The target is the flagellar protein FliT from Paenibacillus, possibly just one domain of it: MDNVIDQLEEITQSIMVSLSHSSFEDLENFVEERQRIIDHINHLKLEKPITSEQFIRLQEILKCDPLILDKMLELKNEASNWLQQRGQAKVRSHAYEMVYTPDSILMDKKN

The starting antibody Fv, numbered sequentially along each chain: VH: QVQLQESGPGLVKPSETLSLTCSISGVPVGFPLSSWIRQSPGKGLEWIGYINVKEKTNYNPSLKSRLTISVDTSKNQFSLKITSVTAADTAVYYCASGKIGIPRALHYWGQGTPVTVSS VL: EIVLTQSPATLSVSPGGRASLSCRASQSIYEFLSWYQQKPGQAPRLVIYGASRLATDISPRFSGSRSGTDFNLTISRMQSGDFAVYFCQQYLSKPSTFGQGTKLEIK

Modelled complex:
Amino acid sequence: MDNVIDQLEEITQSIMVSLSHSSFEDLENFVEERQRIIDHINHLKLEKPITSEQFIRLQEILKCDPLILDKMLELKNEASNWLQQRGQAKVRSHAYEMVYTPDSILMDKKN
Amino acid sequence: QVQLQESGPGLVKPSETLSLTCSISGVPVGFPLSSWIRQSPGKGLEWIGYINVKEKTNYNPSLKSRLTISVDTSKNQFSLKITSVTAADTAVYYCASGKIGIPRALHYWGQGTPVTVSS
Amino acid sequence: EIVLTQSPATLSVSPGGRASLSCRASQSIYEFLSWYQQKPGQAPRLVIYGASRLATDISPRFSGSRSGTDFNLTISRMQSGDFAVYFCQQYLSKPSTFGQGTKLEIK
């Protein structure tokens, strides 16, 4: 569990330090890797409950979620405006379809 | 656009300290992780460790007691020191970095610098 | 520490052919596996990460797959630049570890 939480912390720190300058590719890489890590955390929780220390670590990492979500929405709105100007409303990108569930890891602990 | 370049002595005497520097351009040092890897005929590719922008280090346990990785942010460089070297430390040494969002997948590599431990 | 075992040690393929390289992990690493290409006198080059995700500027002739702890790298329509040594790496656990390599050579 701690190794997977380390990975989540590393990718989150990486994106947060450069958030204002993040490209579409950077956010795509982040969202995909984040989802892989979250899926593995959730699978590990089925075998062994997370500790209080692990829960606190996850809470601190997830405090970054509002800022990351705001950047994703900013890029989605910029791309949507660009596409409307050019009449290409159906061009899809991974960034605009990102599913972001900041509290999913923590919610299972309440069951 | 991201470039890494190793530098340092190619020959080190047994029991002395191996010391290498990696110069980085295109991104700040430690972004997202600044890593050292070595390659030898006997052990192939071996991960040595990394350092992040907060100067937090992670070392291979097999080397940890002899190993120091540090940064010089003013020069945008990070360094490797291995004390008490033996012939087993003879290798080509690489510095490497990931991309933002996937820091542990090594997208960027230096050219490599051969280091020989010999009397 | 997690051991990665690559097979075969050497694979001969005709130009234009298809290569399949195997990497097996000693324990579960989920999708935290990358593939590197290394030519003589050069540093490794990232080809695949996340078991199946194509690295930047890598030809879509390269693909990766996972079945449990078994991972494959597939190269279709082999070109002269594809003949090299290929390494897998797990990046789930510390220390990160590499396979011993598969040499892909002209048949």

Every structure and every effect described here was computed by a predictive model, and none was measured.

## Candidate 1

Light-chain G50S was predicted to bind about as well as the starting design, which remained the incumbent. Gly50, in CDR-L2, had only grazed target Arg36. Serine rested against that arginine and hydrogen-bonded to it and to target Glu33. Such bonds may gain little when the charged partners are already well solvated.

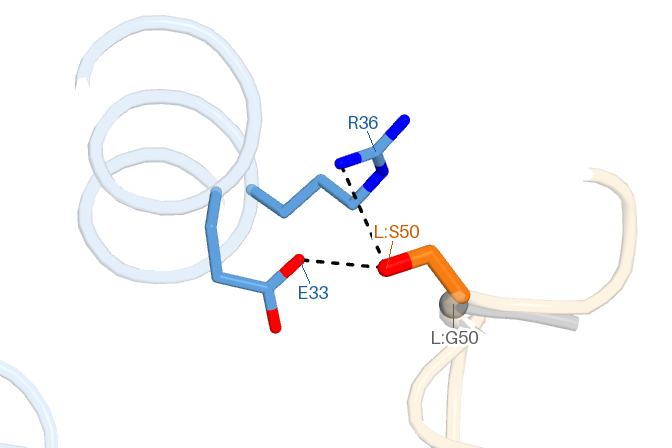
Light-chain G50S near target Glu33 and Arg36, with the old side chain gray, the new one orange and target residues blue. Only one of the repeated predictions is pictured each time, with dashes for its possible hydrogen bonds; the description keeps to bonds found in a majority of the models.

## Candidate 2

Heavy-chain G30S was predicted to stabilize the complex and became the incumbent. Gly30, in CDR-H1, had no consistent target contact, and serine merely brushed target Val17. Elsewhere, heavy-chain Val53 gained contact with target Gln13 and heavy-chain Ile100 with target Ser18, while heavy-chain Phe31 left Val17. The benefit may have been indirect, with the loss of a flexible glycine reshaping the loop.

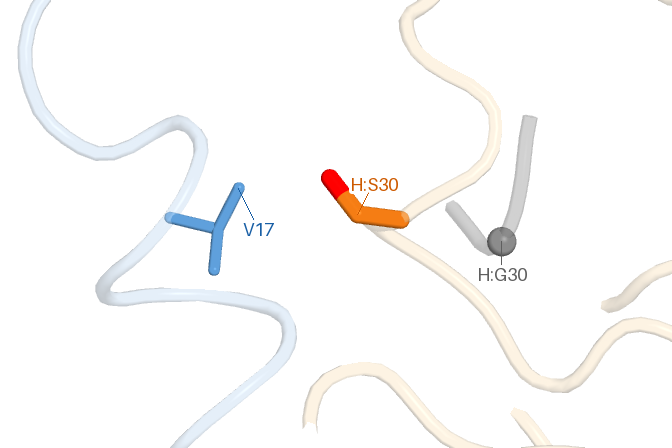
Heavy-chain G30S near target Val17.

## Candidate 3

Heavy-chain P103K / light-chain K94S was predicted to bind far worse, and both swaps were dropped. Pro103, in CDR-H3, had sat against target Glu10 and Ile11, while Lys94, in CDR-L3, had formed a salt bridge with target Asp6. The variant could not be placed reliably, so its contacts are unknown. Trading a rigid proline for a charged, flexible lysine beside an isoleucine is a plausible cause, but the other swap cannot be ruled out.

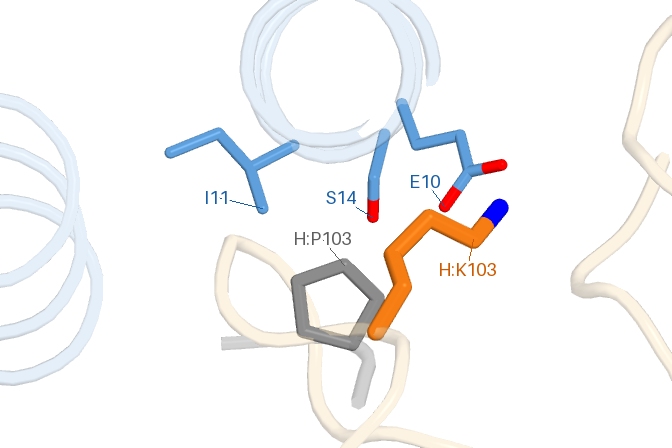
Heavy-chain P103K with target Glu10, Ile11 and Ser14.

## Candidate 4

Heavy-chain V53D / light-chain Y49R left predicted binding essentially unchanged and was not kept. In CDR-H2, Val53 had lain against target Gln13 and Val17, whereas aspartate only skimmed Val17. Framework Tyr49 had just reached target Asn29. Arginine hydrogen-bonded to it and paired with target Glu32, but also approached the like charge of target Arg36. Gains and losses may have cancelled.

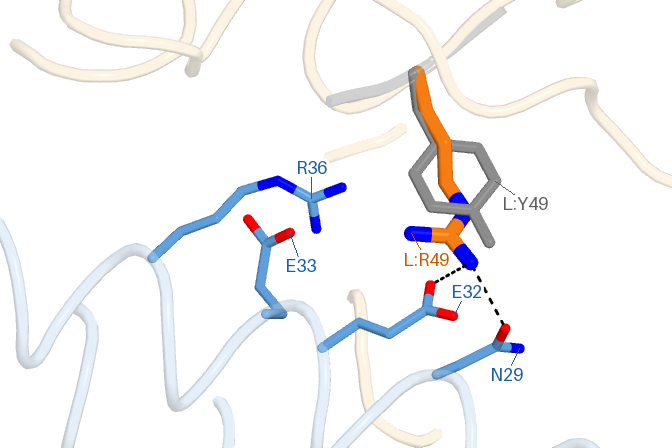
Light-chain Y49R among target Asn29, Glu32, Glu33 and Arg36.

## Candidate 5

With heavy-chain S30L, the complex was predicted to be about as stable as before, so serine stayed. Leucine lost serine's faint contact with target Val17, while heavy-chain Phe31 settled against target Val17 and Ser18. That such different side chains performed alike suggests that replacing glycine mattered more than the choice of replacement.

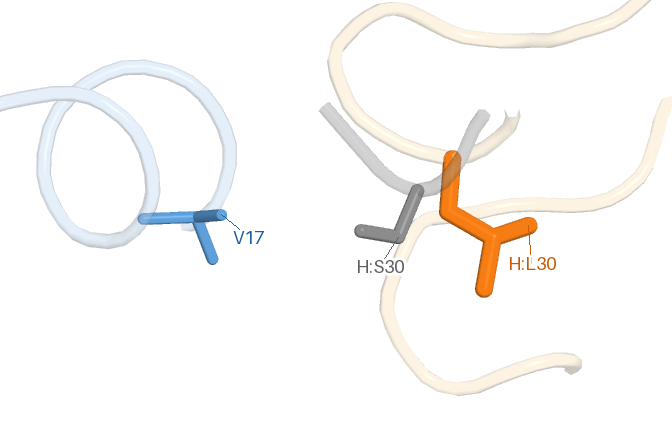
Heavy-chain S30L near target Val17.

## Candidate 6

Heavy-chain I102V / light-chain R53K made no clear difference to predicted binding and was set aside. In CDR-H3, the shorter valine kept Ile102's contact with target Glu33 but not with Asn29. In CDR-L2, lysine preserved Arg53's salt bridge to target Glu32 without lying close to target Arg36. Heavy-chain Pro103 also lost target Glu10, and light-chain Phe32 lost target His40. Both swaps conserved the original chemistry, which may explain the tolerance.

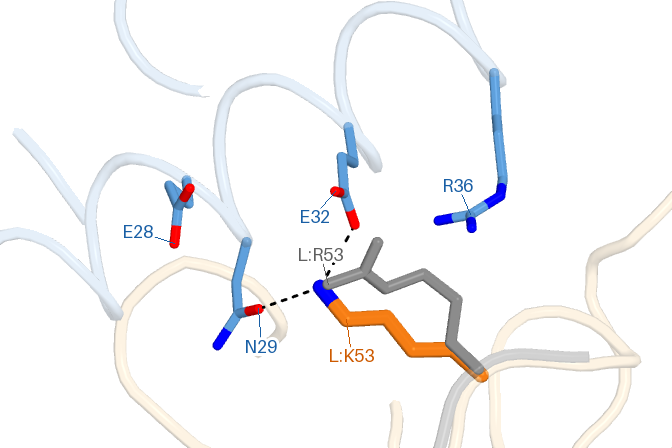
Light-chain R53K with target Glu28, Asn29, Glu32 and Arg36.

## Candidate 7

Light-chain T56D was predicted neither to stabilize nor to destabilize the complex, and the incumbent stood. Thr56, in CDR-L2, had been in marginal contact with target Glu25. Aspartate put a negative charge near that glutamate, but water may have screened the repulsion.

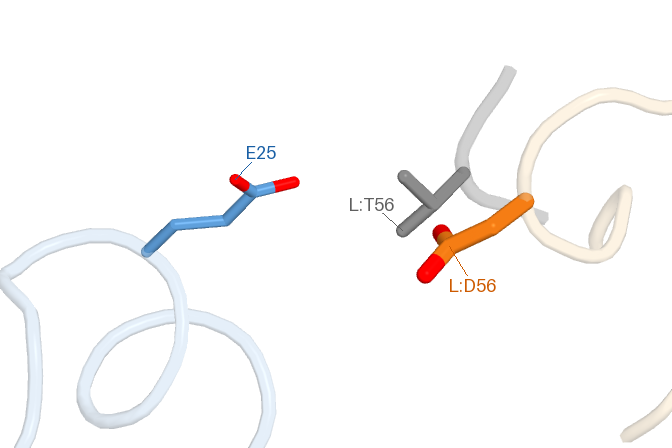
Light-chain T56D beside target Glu25.

## Candidate 8

Light-chain F32L was predicted to destabilize the complex and was discarded. Phe32, in CDR-L1, had nestled against target Gln7, Arg36, Ile37 and His40, while leucine retained only a faint contact with Gln7. Hydrophobicity alone was apparently insufficient. A broad, flat ring can cover an isoleucine and a histidine together in a way that a shorter, branched side chain may not.

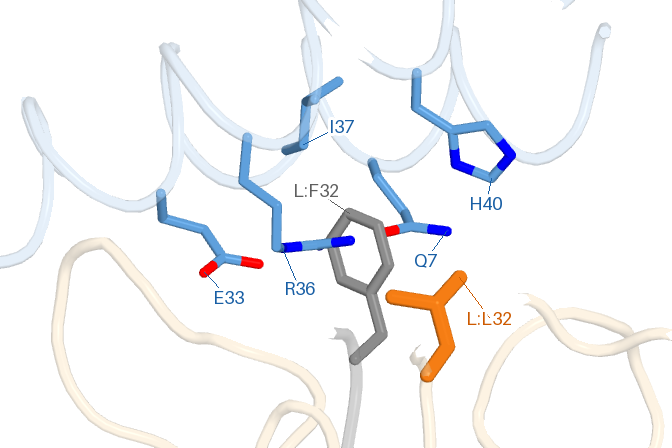
Light-chain F32L with target Gln7, Glu33, Arg36, Ile37 and His40.

## Candidate 9

For light-chain E31P, predicted binding matched the incumbent's, and the swap was not adopted. Glu31, in CDR-L1, had both leaned on target Arg36 and formed a salt bridge with it. Proline kept the contact without the charge, suggesting that this ion pair contributed little.

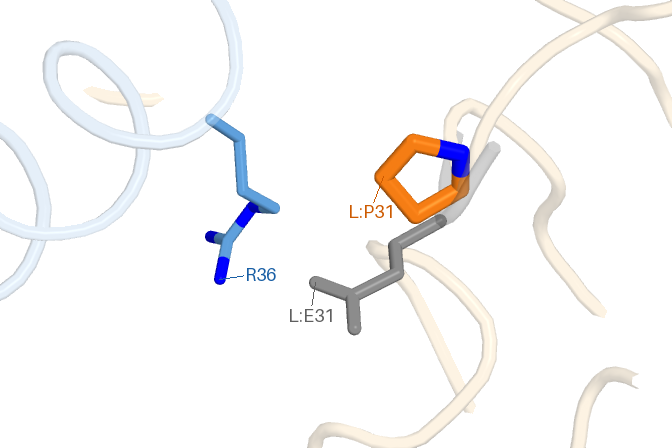
Light-chain E31P beside target Arg36.

## Candidate 10

Heavy-chain F31L was predicted to bind better and joined G30S in the new incumbent. Neither the phenylalanine nor the leucine at this CDR-H1 position touched the target consistently, and heavy-chain Ile102 lost its contact with target Glu33. The contacts do not explain the improvement.

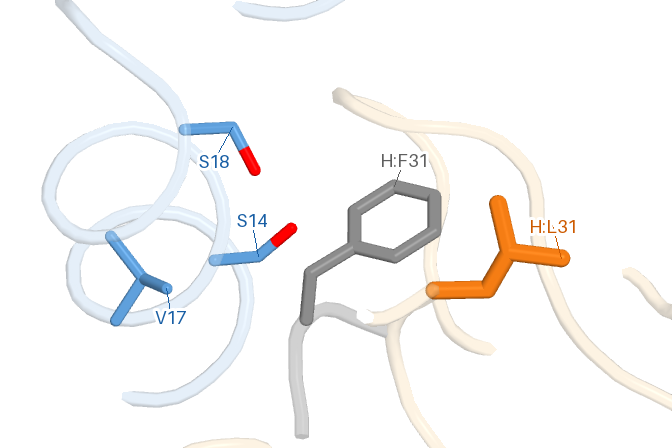
Heavy-chain F31L near target Ser14, Val17 and Ser18.

## Candidate 11

Heavy-chain Y50Q had no appreciable effect on predicted stability, so tyrosine was retained. Tyr50, in CDR-H2, had hydrogen-bonded to target Glu10. Glutamine made no lasting contact, and heavy-chain Leu33 also lost touch with Glu10. The hydrogen bond therefore looked dispensable in this setting.

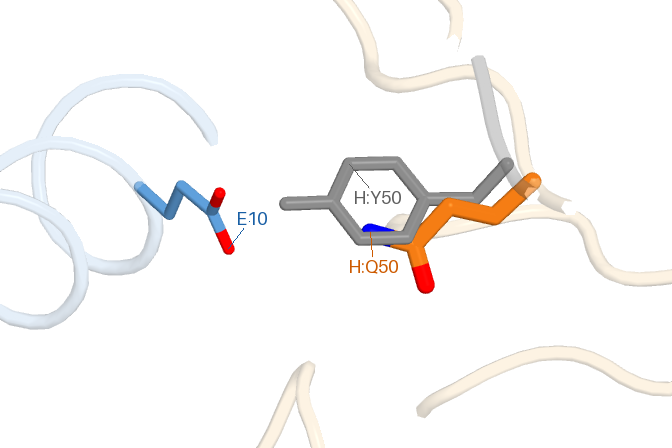
Heavy-chain Y50Q near target Glu10.

## Candidate 12

Heavy-chain A105T / light-chain S96W was predicted to stabilize the complex, and both swaps entered the incumbent. Neither position, in CDR-H3 and CDR-L3 respectively, had steady target contact before or after.

The changes appeared elsewhere on the heavy chain. Tyr50 came to rest against target Glu10, Val53 against Ser14 and Ile102 against Glu33. Meanwhile Pro32 left target Ser14, Pro103 left Glu10, and Lys99 lost its salt bridge to Glu25. The bulkier residues may have repositioned the loops from behind, but neither swap can be credited alone.

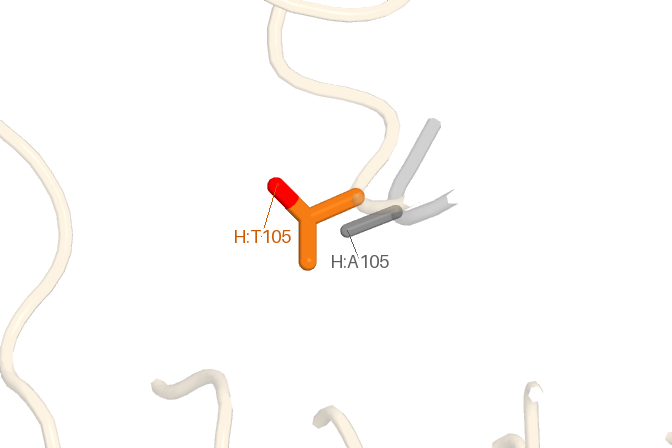
Heavy-chain A105T, with no target residue close enough to be drawn.

## Candidate 13

Heavy-chain L33F / light-chain R53Q was predicted to bind much like the incumbent and went no further. In CDR-H1, phenylalanine touched target Glu10 as Leu33 had. Gln53 only grazed target Arg36, giving up both the salt bridge to target Glu32 and the repulsion from Arg36, which may have offset each other. Among other shifts, heavy-chain Gly101 gained a backbone hydrogen bond with target Phe30, while heavy-chain Ile102 lost target Glu33.

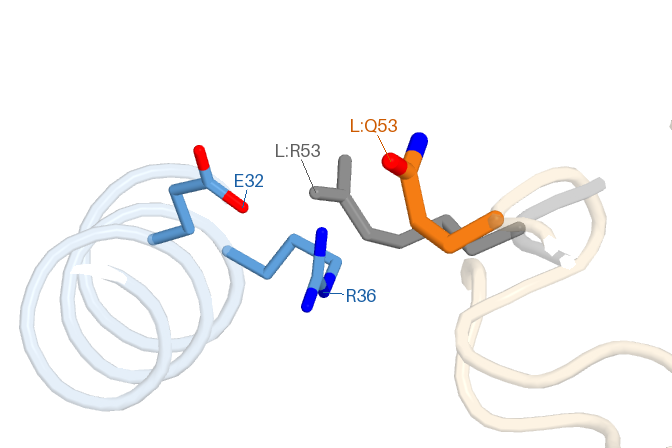
Light-chain R53Q near target Glu32 and Arg36.

## Candidate 14

On its own, heavy-chain L33F also left predicted stability level and was not kept. The ring again lay against target Glu10, with the same Gly101 bond gained and Ile102 contact lost. Light-chain Lys94 also formed a salt bridge with Glu10. This result suggests that R53Q had been roughly neutral too, rather than masking a benefit.

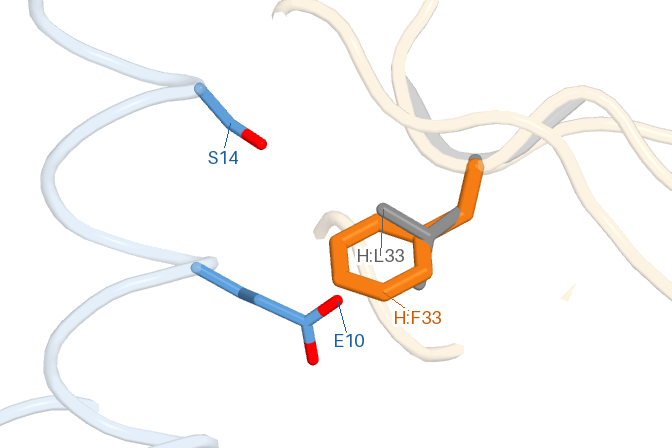
Heavy-chain L33F with target Glu10 and Ser14.

## Candidate 15

Light-chain Y30I was predicted to bind neither better nor worse, leaving the incumbent in place. Tyr30, in CDR-L1, had spanned target His40 and His43, while isoleucine reached only His40. Light-chain Leu92 lost its backbone hydrogen bond to target Gln7, but salt bridges returned between heavy-chain Lys99 and target Glu25 and between light-chain Glu31 and target Arg36. A ring seemed less necessary here than at light-chain position 32.

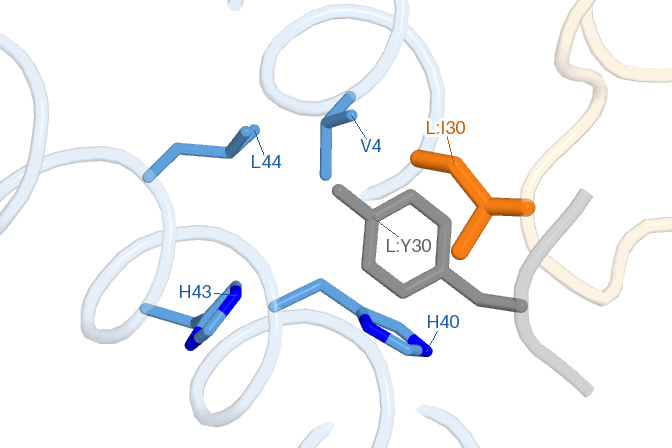
Light-chain Y30I with target Val4, His40, His43 and Leu44.

## Candidate 16

Heavy-chain I100A / light-chain S93N produced no real change in predicted binding and was passed over. Ile100, in CDR-H3, had pressed against target Ser18 and Asp26, a region alanine only brushed. In CDR-L3, asparagine turned Ser93's glancing contact with target Asn3 into a hydrogen bond. Heavy-chain Gly101 gained a backbone hydrogen bond to target Ser14, while heavy-chain Arg104 lost its bond to target Gln7. The new contacts may have compensated for the lost ones.

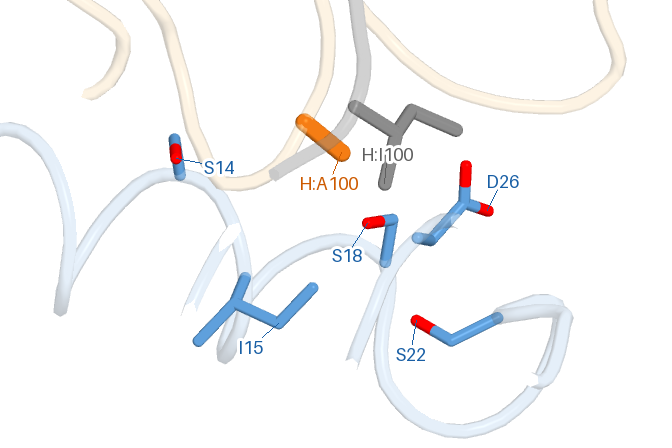
Heavy-chain I100A among target Ser14, Ile15, Ser18, Ser22 and Asp26.

## Candidate 17

Light-chain F32V / Y91H was predicted to bind worse, and the incumbent was kept. Phe32 had covered target Ile37 and His40, whereas valine scarcely reached His40. In CDR-L3, histidine kept Tyr91's slight contact with target Gln7 but not with Glu33. Heavy-chain Arg104 exchanged its bonds to target Gln7 and Glu33 for a salt bridge with Glu10. Given the earlier F32L result, losing the phenylalanine is the likelier cause, although Y91H was never tested alone.

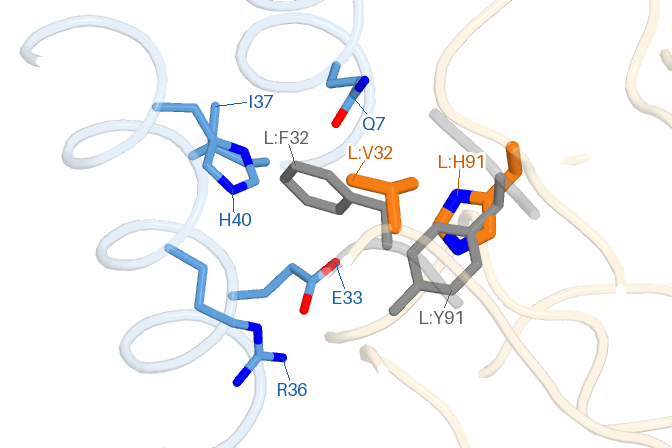
Light-chain F32V / Y91H with target Gln7, Glu33, Arg36, Ile37 and His40.

## Candidate 18

Light-chain S93Y left the predicted stability of the complex where it was and was not carried forward. Like serine, tyrosine only grazed target Asn3, so the larger side chain apparently found no extra surface to cover.

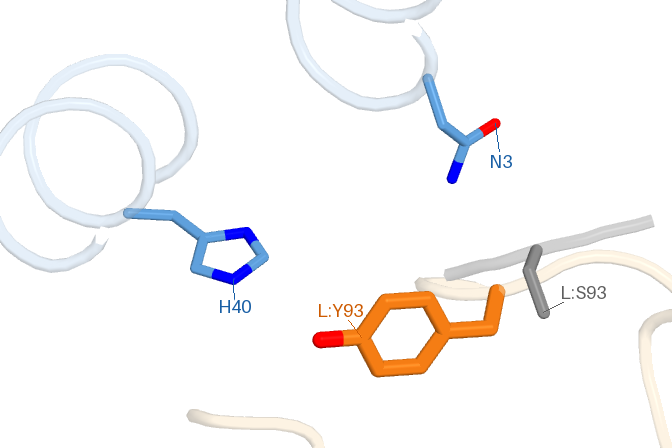
Light-chain S93Y near target Asn3 and His40.

## What the predictions favor against FliT

The best design combined heavy-chain G30S / F31L / A105T with light-chain S96W. It was predicted to bind far better than the start, with moderate confidence in the modelled interface.

Its sequences were: VH: QVQLQESGPGLVKPSETLSLTCSISGVPVSLPLSSWIRQSPGKGLEWIGYINVKEKTNYNPSLKSRLTISVDTSKNQFSLKITSVTAADTAVYYCASGKIGIPRTLHYWGQGTPVTVSS VL: EIVLTQSPATLSVSPGGRASLSCRASQSIYEFLSWYQQKPGQAPRLVIYGASRLATDISPRFSGSRSGTDFNLTISRMQSGDFAVYFCQQYLSKPWTFGQGTKLEIK

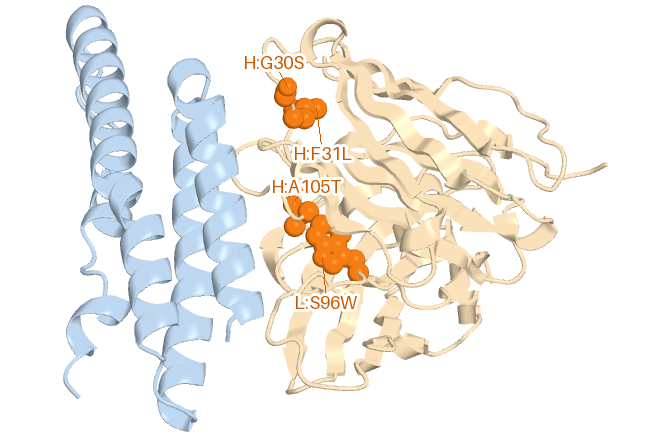
The final complex, with the target pale blue, the binder pale orange and side chains that differ from the start as orange spheres.

The predictions most clearly favor an aromatic ring at light-chain position 32, where phenylalanine covered target Ile37 and His40. CDR-H3 supplied much of the remaining interface with the target's helices. Nonpolar heavy-chain Ile100 met target Ser18 and Asp26, Ile102 met Asn29 and Glu33, and Pro103 met Ile11 and Ser14. Heavy-chain Arg104, never swapped, bonded to target Gln7 and Glu33. Smaller nonpolar residues were tolerated at positions 100 and 102 in paired swaps.

Around that core, heavy-chain Val53 lay against target Gln13, Ser14 and Val17, and light-chain Tyr30 against target His40 and His43, though neither appeared essential. Polar contacts from heavy-chain Tyr50 and light-chain Glu31 and Arg53 also looked replaceable, and adding hydrogen bonds or salt bridges brought no clear predicted gain.

The improvements instead came from positions with little or no target contact, perhaps through loop shape. The predictions favor serine or leucine over glycine at heavy-chain 30, leucine at heavy-chain 31, and heavy-chain Thr105 together with light-chain Trp96. They argue against shrinking light-chain Phe32 to an aliphatic residue, and against combining heavy-chain P103K with light-chain K94S.